The target is the divalent-cation tolerance protein CutA, from bacteria, and the binder is a nanobody.

Target sequence, numbered from its first residue: MTPVIVLVTASSLDEARAIAQGVLEAKLAACANIVPGLESHYWWQGKLETAAEFLLLIKSSREQFDALSILVKQLHSYECPEIVALAPEAVEASYLKWWRDEVTSGS

Starting nanobody, numbered the same way and the first parent sequence: DVQLVESGGGLVNPGGSLRLSCAASGRTISDYAVGWFRQAPGKEREFVVAIKRDGTIRDAVSLEGRFTISRDNAKNTVYLQINSLRPEDTAVYYCASDDSYRPFRVDVAEHYPYWGQGTLVTVSS

Every structure, contact and binding effect described here is a computer prediction, and none has been measured.

What happens if three CDR3 residues of the binder change together, S100D/P103Q/V106S, giving the loop a new negative charge and two more polar side chains? The design ranks worse than the parent sequence, which stays in place. In the parent, S100 only grazes target W44 and Q45, P103 rests on target Y42 and Y78, and V106 pairs backbone to backbone with target S77 while its side chain also touches S77. The model finds no reliable placement for the new design, so its contacts cannot be read. A plausible reason is lost nonpolar contact at 103 and 106, but the three changes are not separated.

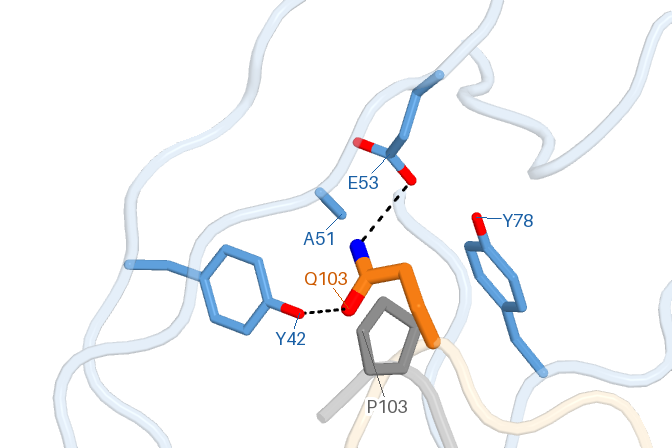
Close-up of P103Q, with the old side chain in gray, the new one in orange and target residues Y42, A51, E53 and Y78 in blue. In every panel, a dashed line is a polar contact in that particular model; a bond that most other predictions lack is treated as absent in the text.

Would the CDR2 loop tolerate a reversed charge, D54R? The predicted effect is negative, and the change is not kept. Binder D54 forms a salt bridge with K73, on a target helix. Arginine carries the same charge as K73, so repulsion probably replaces attraction, though the new pose is too uncertain to show it.

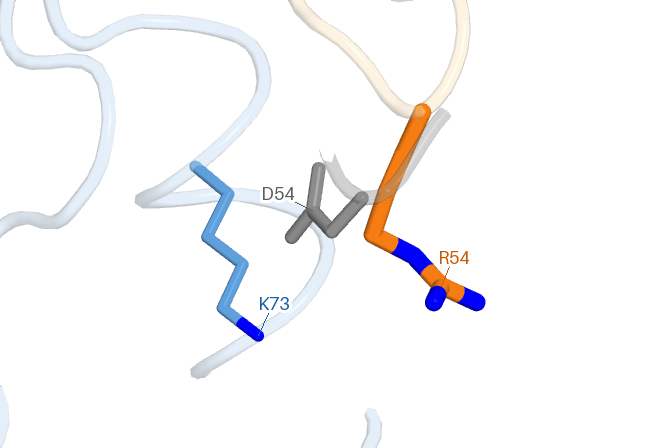
Close-up of D54R beside target residue K73.

Two positions earlier in CDR2, how does K52L fare, trading a charged side chain for a greasy one? It is a poorer predicted binder than the parent sequence, which remains the reference. The K52 side chain hydrogen-bonds to the backbone of target K73, H76 and Y78, and also lies against target E79. Leucine has no polar group with which to make those hydrogen bonds, which likely explains the drop. The model gives no trustworthy pose for the variant.

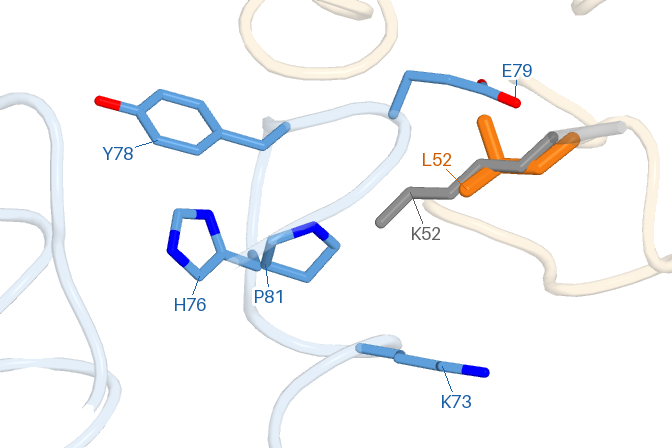
Close-up of K52L, laid onto the earlier design's pose, with target residues K73, H76, Y78, E79 and P81.

Can T56P in CDR2 and S100A in CDR3, written T56P/S100A, improve matters by trimming polarity? Together they are predicted to weaken binding, and the parent sequence stands. T56 sits against helix residues K73 and Q74 of the target, while S100 makes only slight contact with W44 and Q45. Proline is rigid and may disturb the CDR2 loop, but with no dependable pose and two changes at once, that remains a guess.

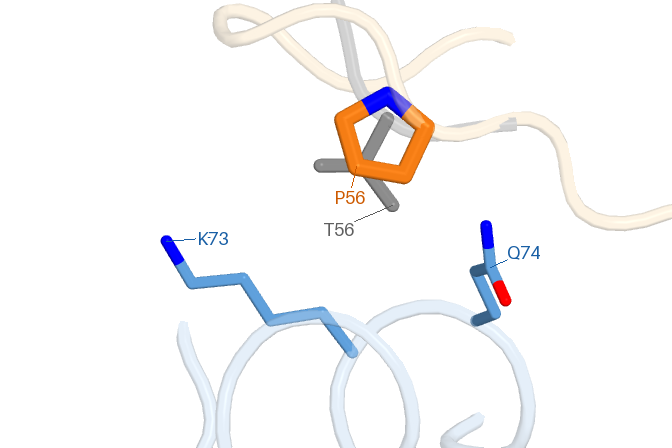
Close-up of T56P near target residues K73 and Q74.

What if position 52 turns negative while two CDR3 side chains shrink, as in K52E/S100G/R105S? This design ranks worse and is set aside. It puts at risk the K52 hydrogen bonds to the target backbone and also those of R105, which reaches S11 and S77 and lies along Y78. Glutamate at 52 would probably be repelled by the negative E79 nearby. The placement is unreliable, however, and the share of each change is unknown.

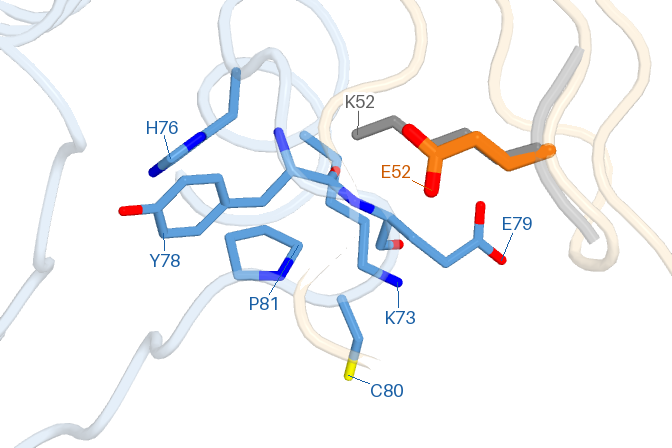
Close-up of K52E, laid onto the earlier design's pose, with target residues K73, H76, Y78, E79, C80 and P81.

Does a large aromatic ring help in CDR3 if a neighboring arginine is shortened, in D99S/P103F/R105T? The design ranks level with the parent sequence, so it is not carried forward. F103 keeps the contacts with target Y42 and Y78 and adds A51 and E53. T105, though, loses the hydrogen bonds to S11 and S77 and touches only S77. Residue 99 merely grazes the target before and after, and elsewhere R58 gains a hydrogen bond to the backbone of L75. The larger ring's gains may simply offset what the shorter residue 105 gives up.

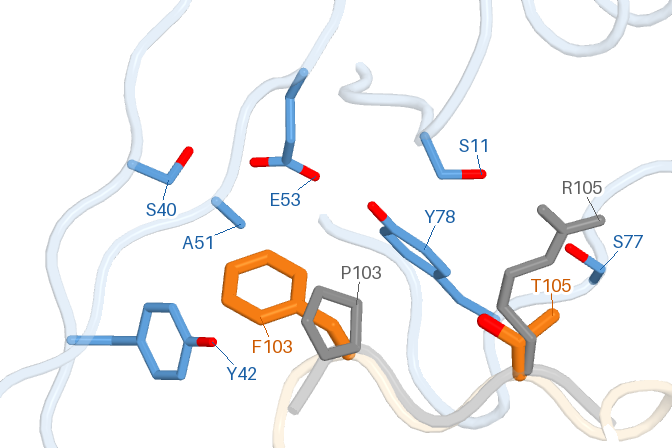
Close-up of P103F and R105T with target residues S11, S40, Y42, A51, E53, S77 and Y78.

Now consider R58Y alone, an aromatic ring in place of a charged chain in CDR2: better or worse? It ranks better and becomes the new parent sequence. R58 had only brushed target Q74, L75, H76 and S77, whereas Y58 settles firmly against L75, H76 and S77, where the helix runs into a loop. The aromatic side chain probably suits this mixed surface better than a loosely placed charge. The gain comes despite the loss of R105's hydrogen bond to S11.

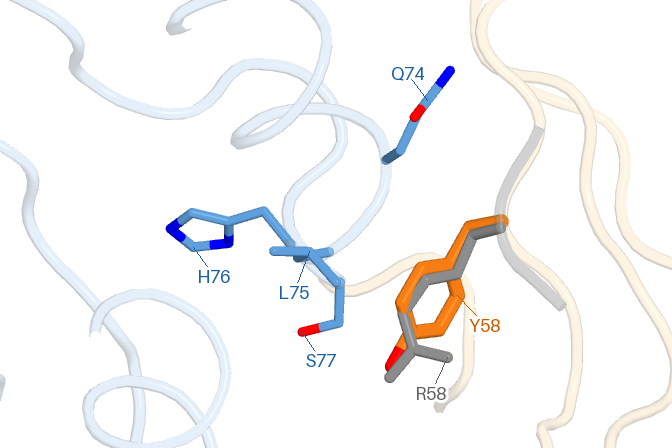
Close-up of R58Y with target residues Q74, L75, H76 and S77.

With Y58 in place, what do D98N/P103I do in CDR3, one removing a negative charge and the other adding a greasy side chain? There is no clear predicted effect either way, and the parent sequence is retained. D98 had sat near target E79, which has the same charge, and N98 makes no steady contact. I103 lies against Y42 much as P103 did. Relief from repulsion might have been expected to help, but no net benefit appears.

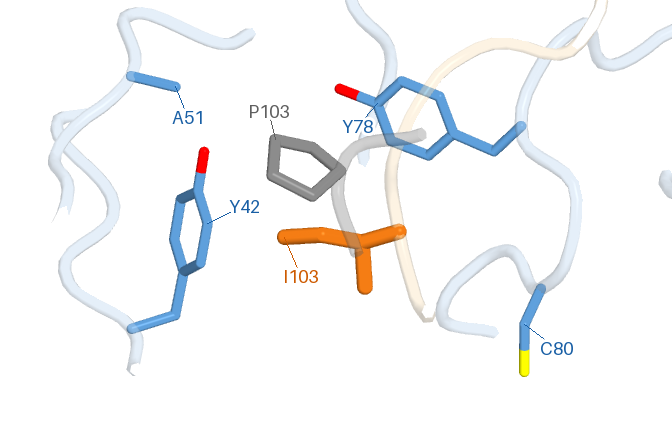
Close-up of P103I with target residues Y42, A51, Y78 and C80.

How about three polar replacements side by side in CDR3, D99S/Y101R/P103N? The predicted effect is strongly negative, and the design is dropped. In the parent, D99 grazes target Q45, Y101 grazes W44 and P103 rests on Y42. None of these contacts is large, and the new pose is not reliable, so the contacts do not explain so steep a fall.

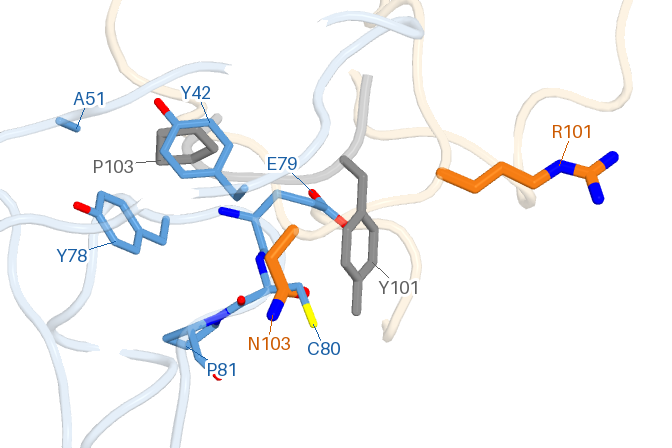
Close-up of Y101R and P103N, laid onto the earlier design's pose, with target residues Y42, A51, Y78, E79, C80 and P81.

Suppose D99 is left alone and only Y101R/P103N are made: does the verdict change? It does, since this design ranks better and becomes the parent sequence. R101 lies against target W44 and forms a salt bridge with E49, while N103 hydrogen-bonds to E53 and touches Y78. Opposite charges offer a likely reason for the gain, although the pair is not split. The only difference from the previous design is D99S, so serine at 99 is what hurts in this setting. Here D99 lies against W44, and its negative charge may also help steady the arginines around it.

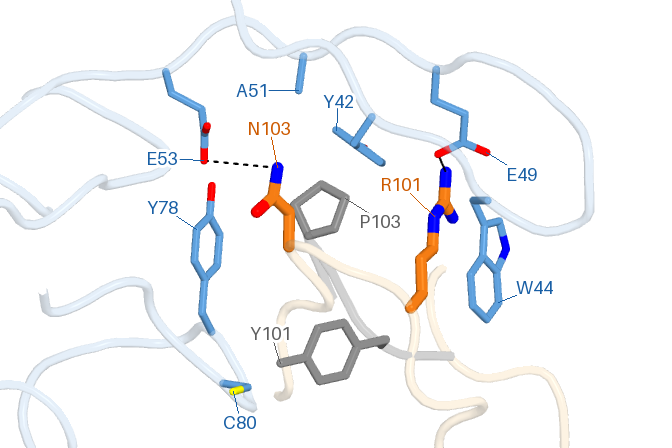
Close-up of Y101R and P103N with target residues Y42, W44, E49, A51, E53, Y78 and C80.

Could the CDR2 ring work equally well from another position, with A33P in CDR1 and T56Y/Y58R in CDR2, together A33P/T56Y/Y58R? This design ranks far worse, and the parent sequence is unchanged. Some contacts do grow: Y56 reaches target I70 as well as K73 and Q74, P33 sits more firmly against E79, and R58 hydrogen-bonds to the backbone of L75. Against that, R58 no longer lies along L75 and H76, R53 no longer lies along E79, and D99 loses W44. Losing the ring at 58 may be part of the cause, but the contacts do not account for the size of the drop.

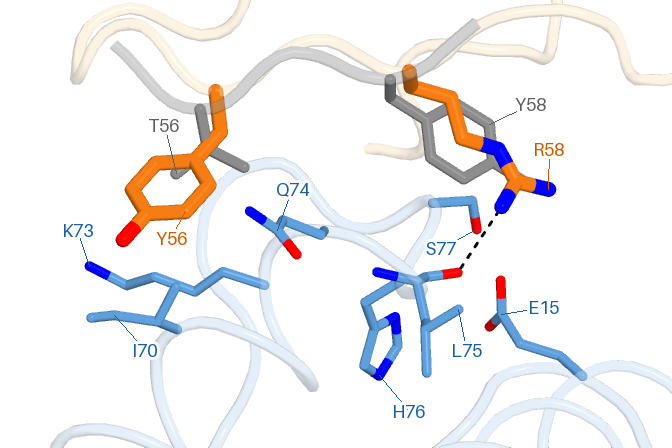
Close-up of T56Y and Y58R with target residues E15, I70, K73, Q74, L75, H76 and S77.

If a positive charge fails at position 54, is a small neutral residue acceptable, as in D54A? This too is a poorer predicted binder, and D54 stays. Its salt bridge with target K73 disappears, and A54 makes no steady contact in its place. Alanine brings no repulsion, so the loss of the negative charge itself seems to matter.

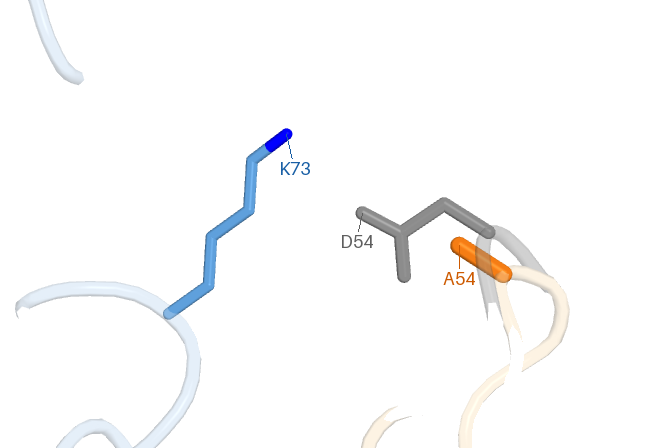
Close-up of D54A beside target residue K73.

What about D98S/S100L/Y112F, three CDR3 changes that remove a charge, add a greasy side chain and strip a hydroxyl? The design ranks far better and becomes the parent sequence. L100 now lies against target W44, which S100 only grazed. S98 makes no steady contact, so the like charge near E79 is gone, and residue 112 touches nothing steadily before or after. Leucine against the aromatic W44 is a reasonable source of the gain, with relief from repulsion a possible helper, but the trio is never separated.

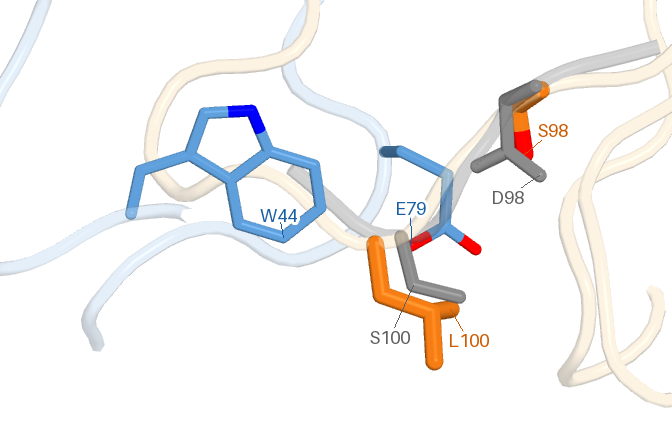
Close-up of D98S and S100L with target residues W44 and E79.

Does K52T, which keeps a polar group but shortens the side chain, succeed where leucine did not? The predicted effect is strongly negative, and K52 is kept. The lysine side chain still hydrogen-bonds to the backbone of target K73, H76 and Y78 and lies against E79. Threonine can hydrogen-bond, but it is probably too short to replace those contacts, and it has no positive charge. Its own pose is not dependable.

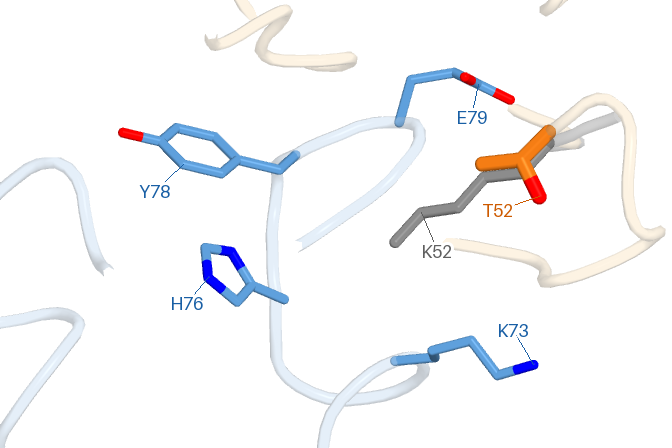
Close-up of K52T, laid onto the earlier design's pose, with target residues K73, H76, Y78 and E79.

Is polarity welcome at position 100 after all, if L100Q/N103S are made together? They are predicted to weaken binding greatly, and neither is kept. L100 had lain against W44 and N103 against Y78. A polar glutamine probably suits the W44 surface less well than leucine, but N103S may contribute, and the model offers no firm pose to judge by.

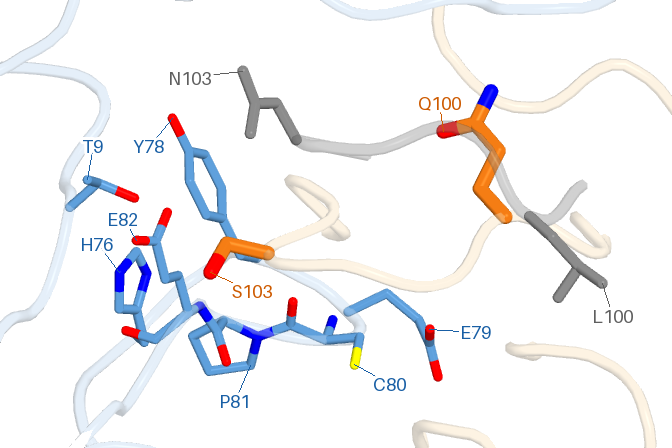
Close-up of L100Q and N103S, laid onto the earlier design's pose, with target residues T9, H76, Y78, E79, C80, P81 and E82.

Finally, would more aromatic surface help, with I57Y in CDR2 and L100F in CDR3, or I57Y/L100F? The design ranks worse, so the parent sequence holds. F100 still lies against W44, and residue 57 grazes Q74 both before and after. The listed contacts look alike, so they do not explain the result or show which change is responsible.

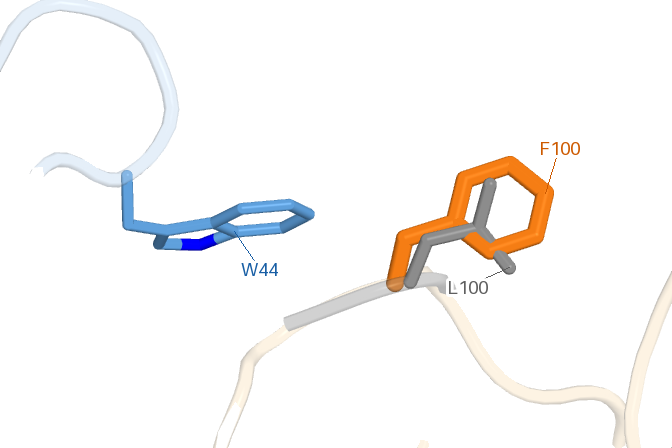
Close-up of L100F beside target residue W44.

The best design overall is therefore the one that introduced D98S/S100L/Y112F, built on R58Y and Y101R/P103N. It ranks far better than the starting nanobody, and its predicted interface is confident.

Final nanobody sequence: DVQLVESGGGLVNPGGSLRLSCAASGRTISDYAVGWFRQAPGKEREFVVAIKRDGTIYDAVSLEGRFTISRDNAKNTVYLQINSLRPEDTAVYYCASSDLRRNFRVDVAEHFPYWGQGTLVTVSS

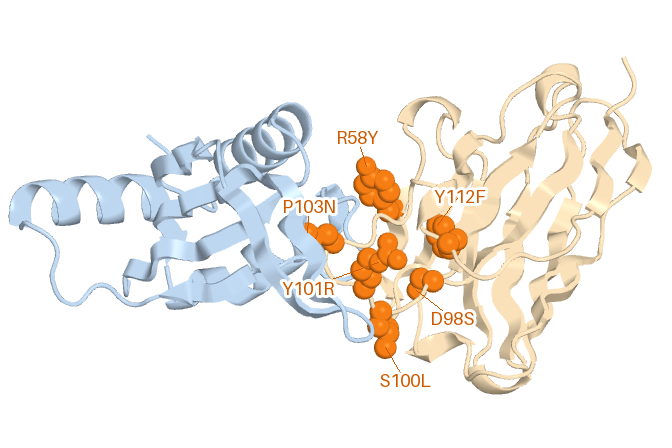
The whole final complex, with the target in pale blue, the binder in pale orange and the side chains that differ from the start as orange spheres.

For this target, the predictions favor a binder that matches charges at the edges and places nonpolar or aromatic surface between them. In CDR2, position 52 wants a lysine: leucine and threonine each fail alone, and glutamate fails in a group. Position 54 wants a negative charge to meet K73, since both arginine and alanine rank worse. Position 58 favors tyrosine over arginine, against L75, H76 and S77. T56 is best left alone for now, as both of its replacements were tested only in losing combinations.

In CDR3, leucine at 100 appears to suit W44, though its gain arrived with two other changes. Arginine at 101 can pair with E49, and asparagine at 103 came with it, so their credit is shared. Keep D99 alongside them, because serine there turns a gain into a large loss. In the final model, R102 also forms salt bridges with target E53 and E82, while F104 and V106 pair through their backbones with E79 and S77. R105 still hydrogen-bonds to S77, but its own value is unresolved.

What to avoid is a positive charge facing K73, a short or greasy replacement for K52, and, more tentatively, a polar side chain against W44. Added bulk is no guarantee either: more contact at one position did not always bring a better predicted binder.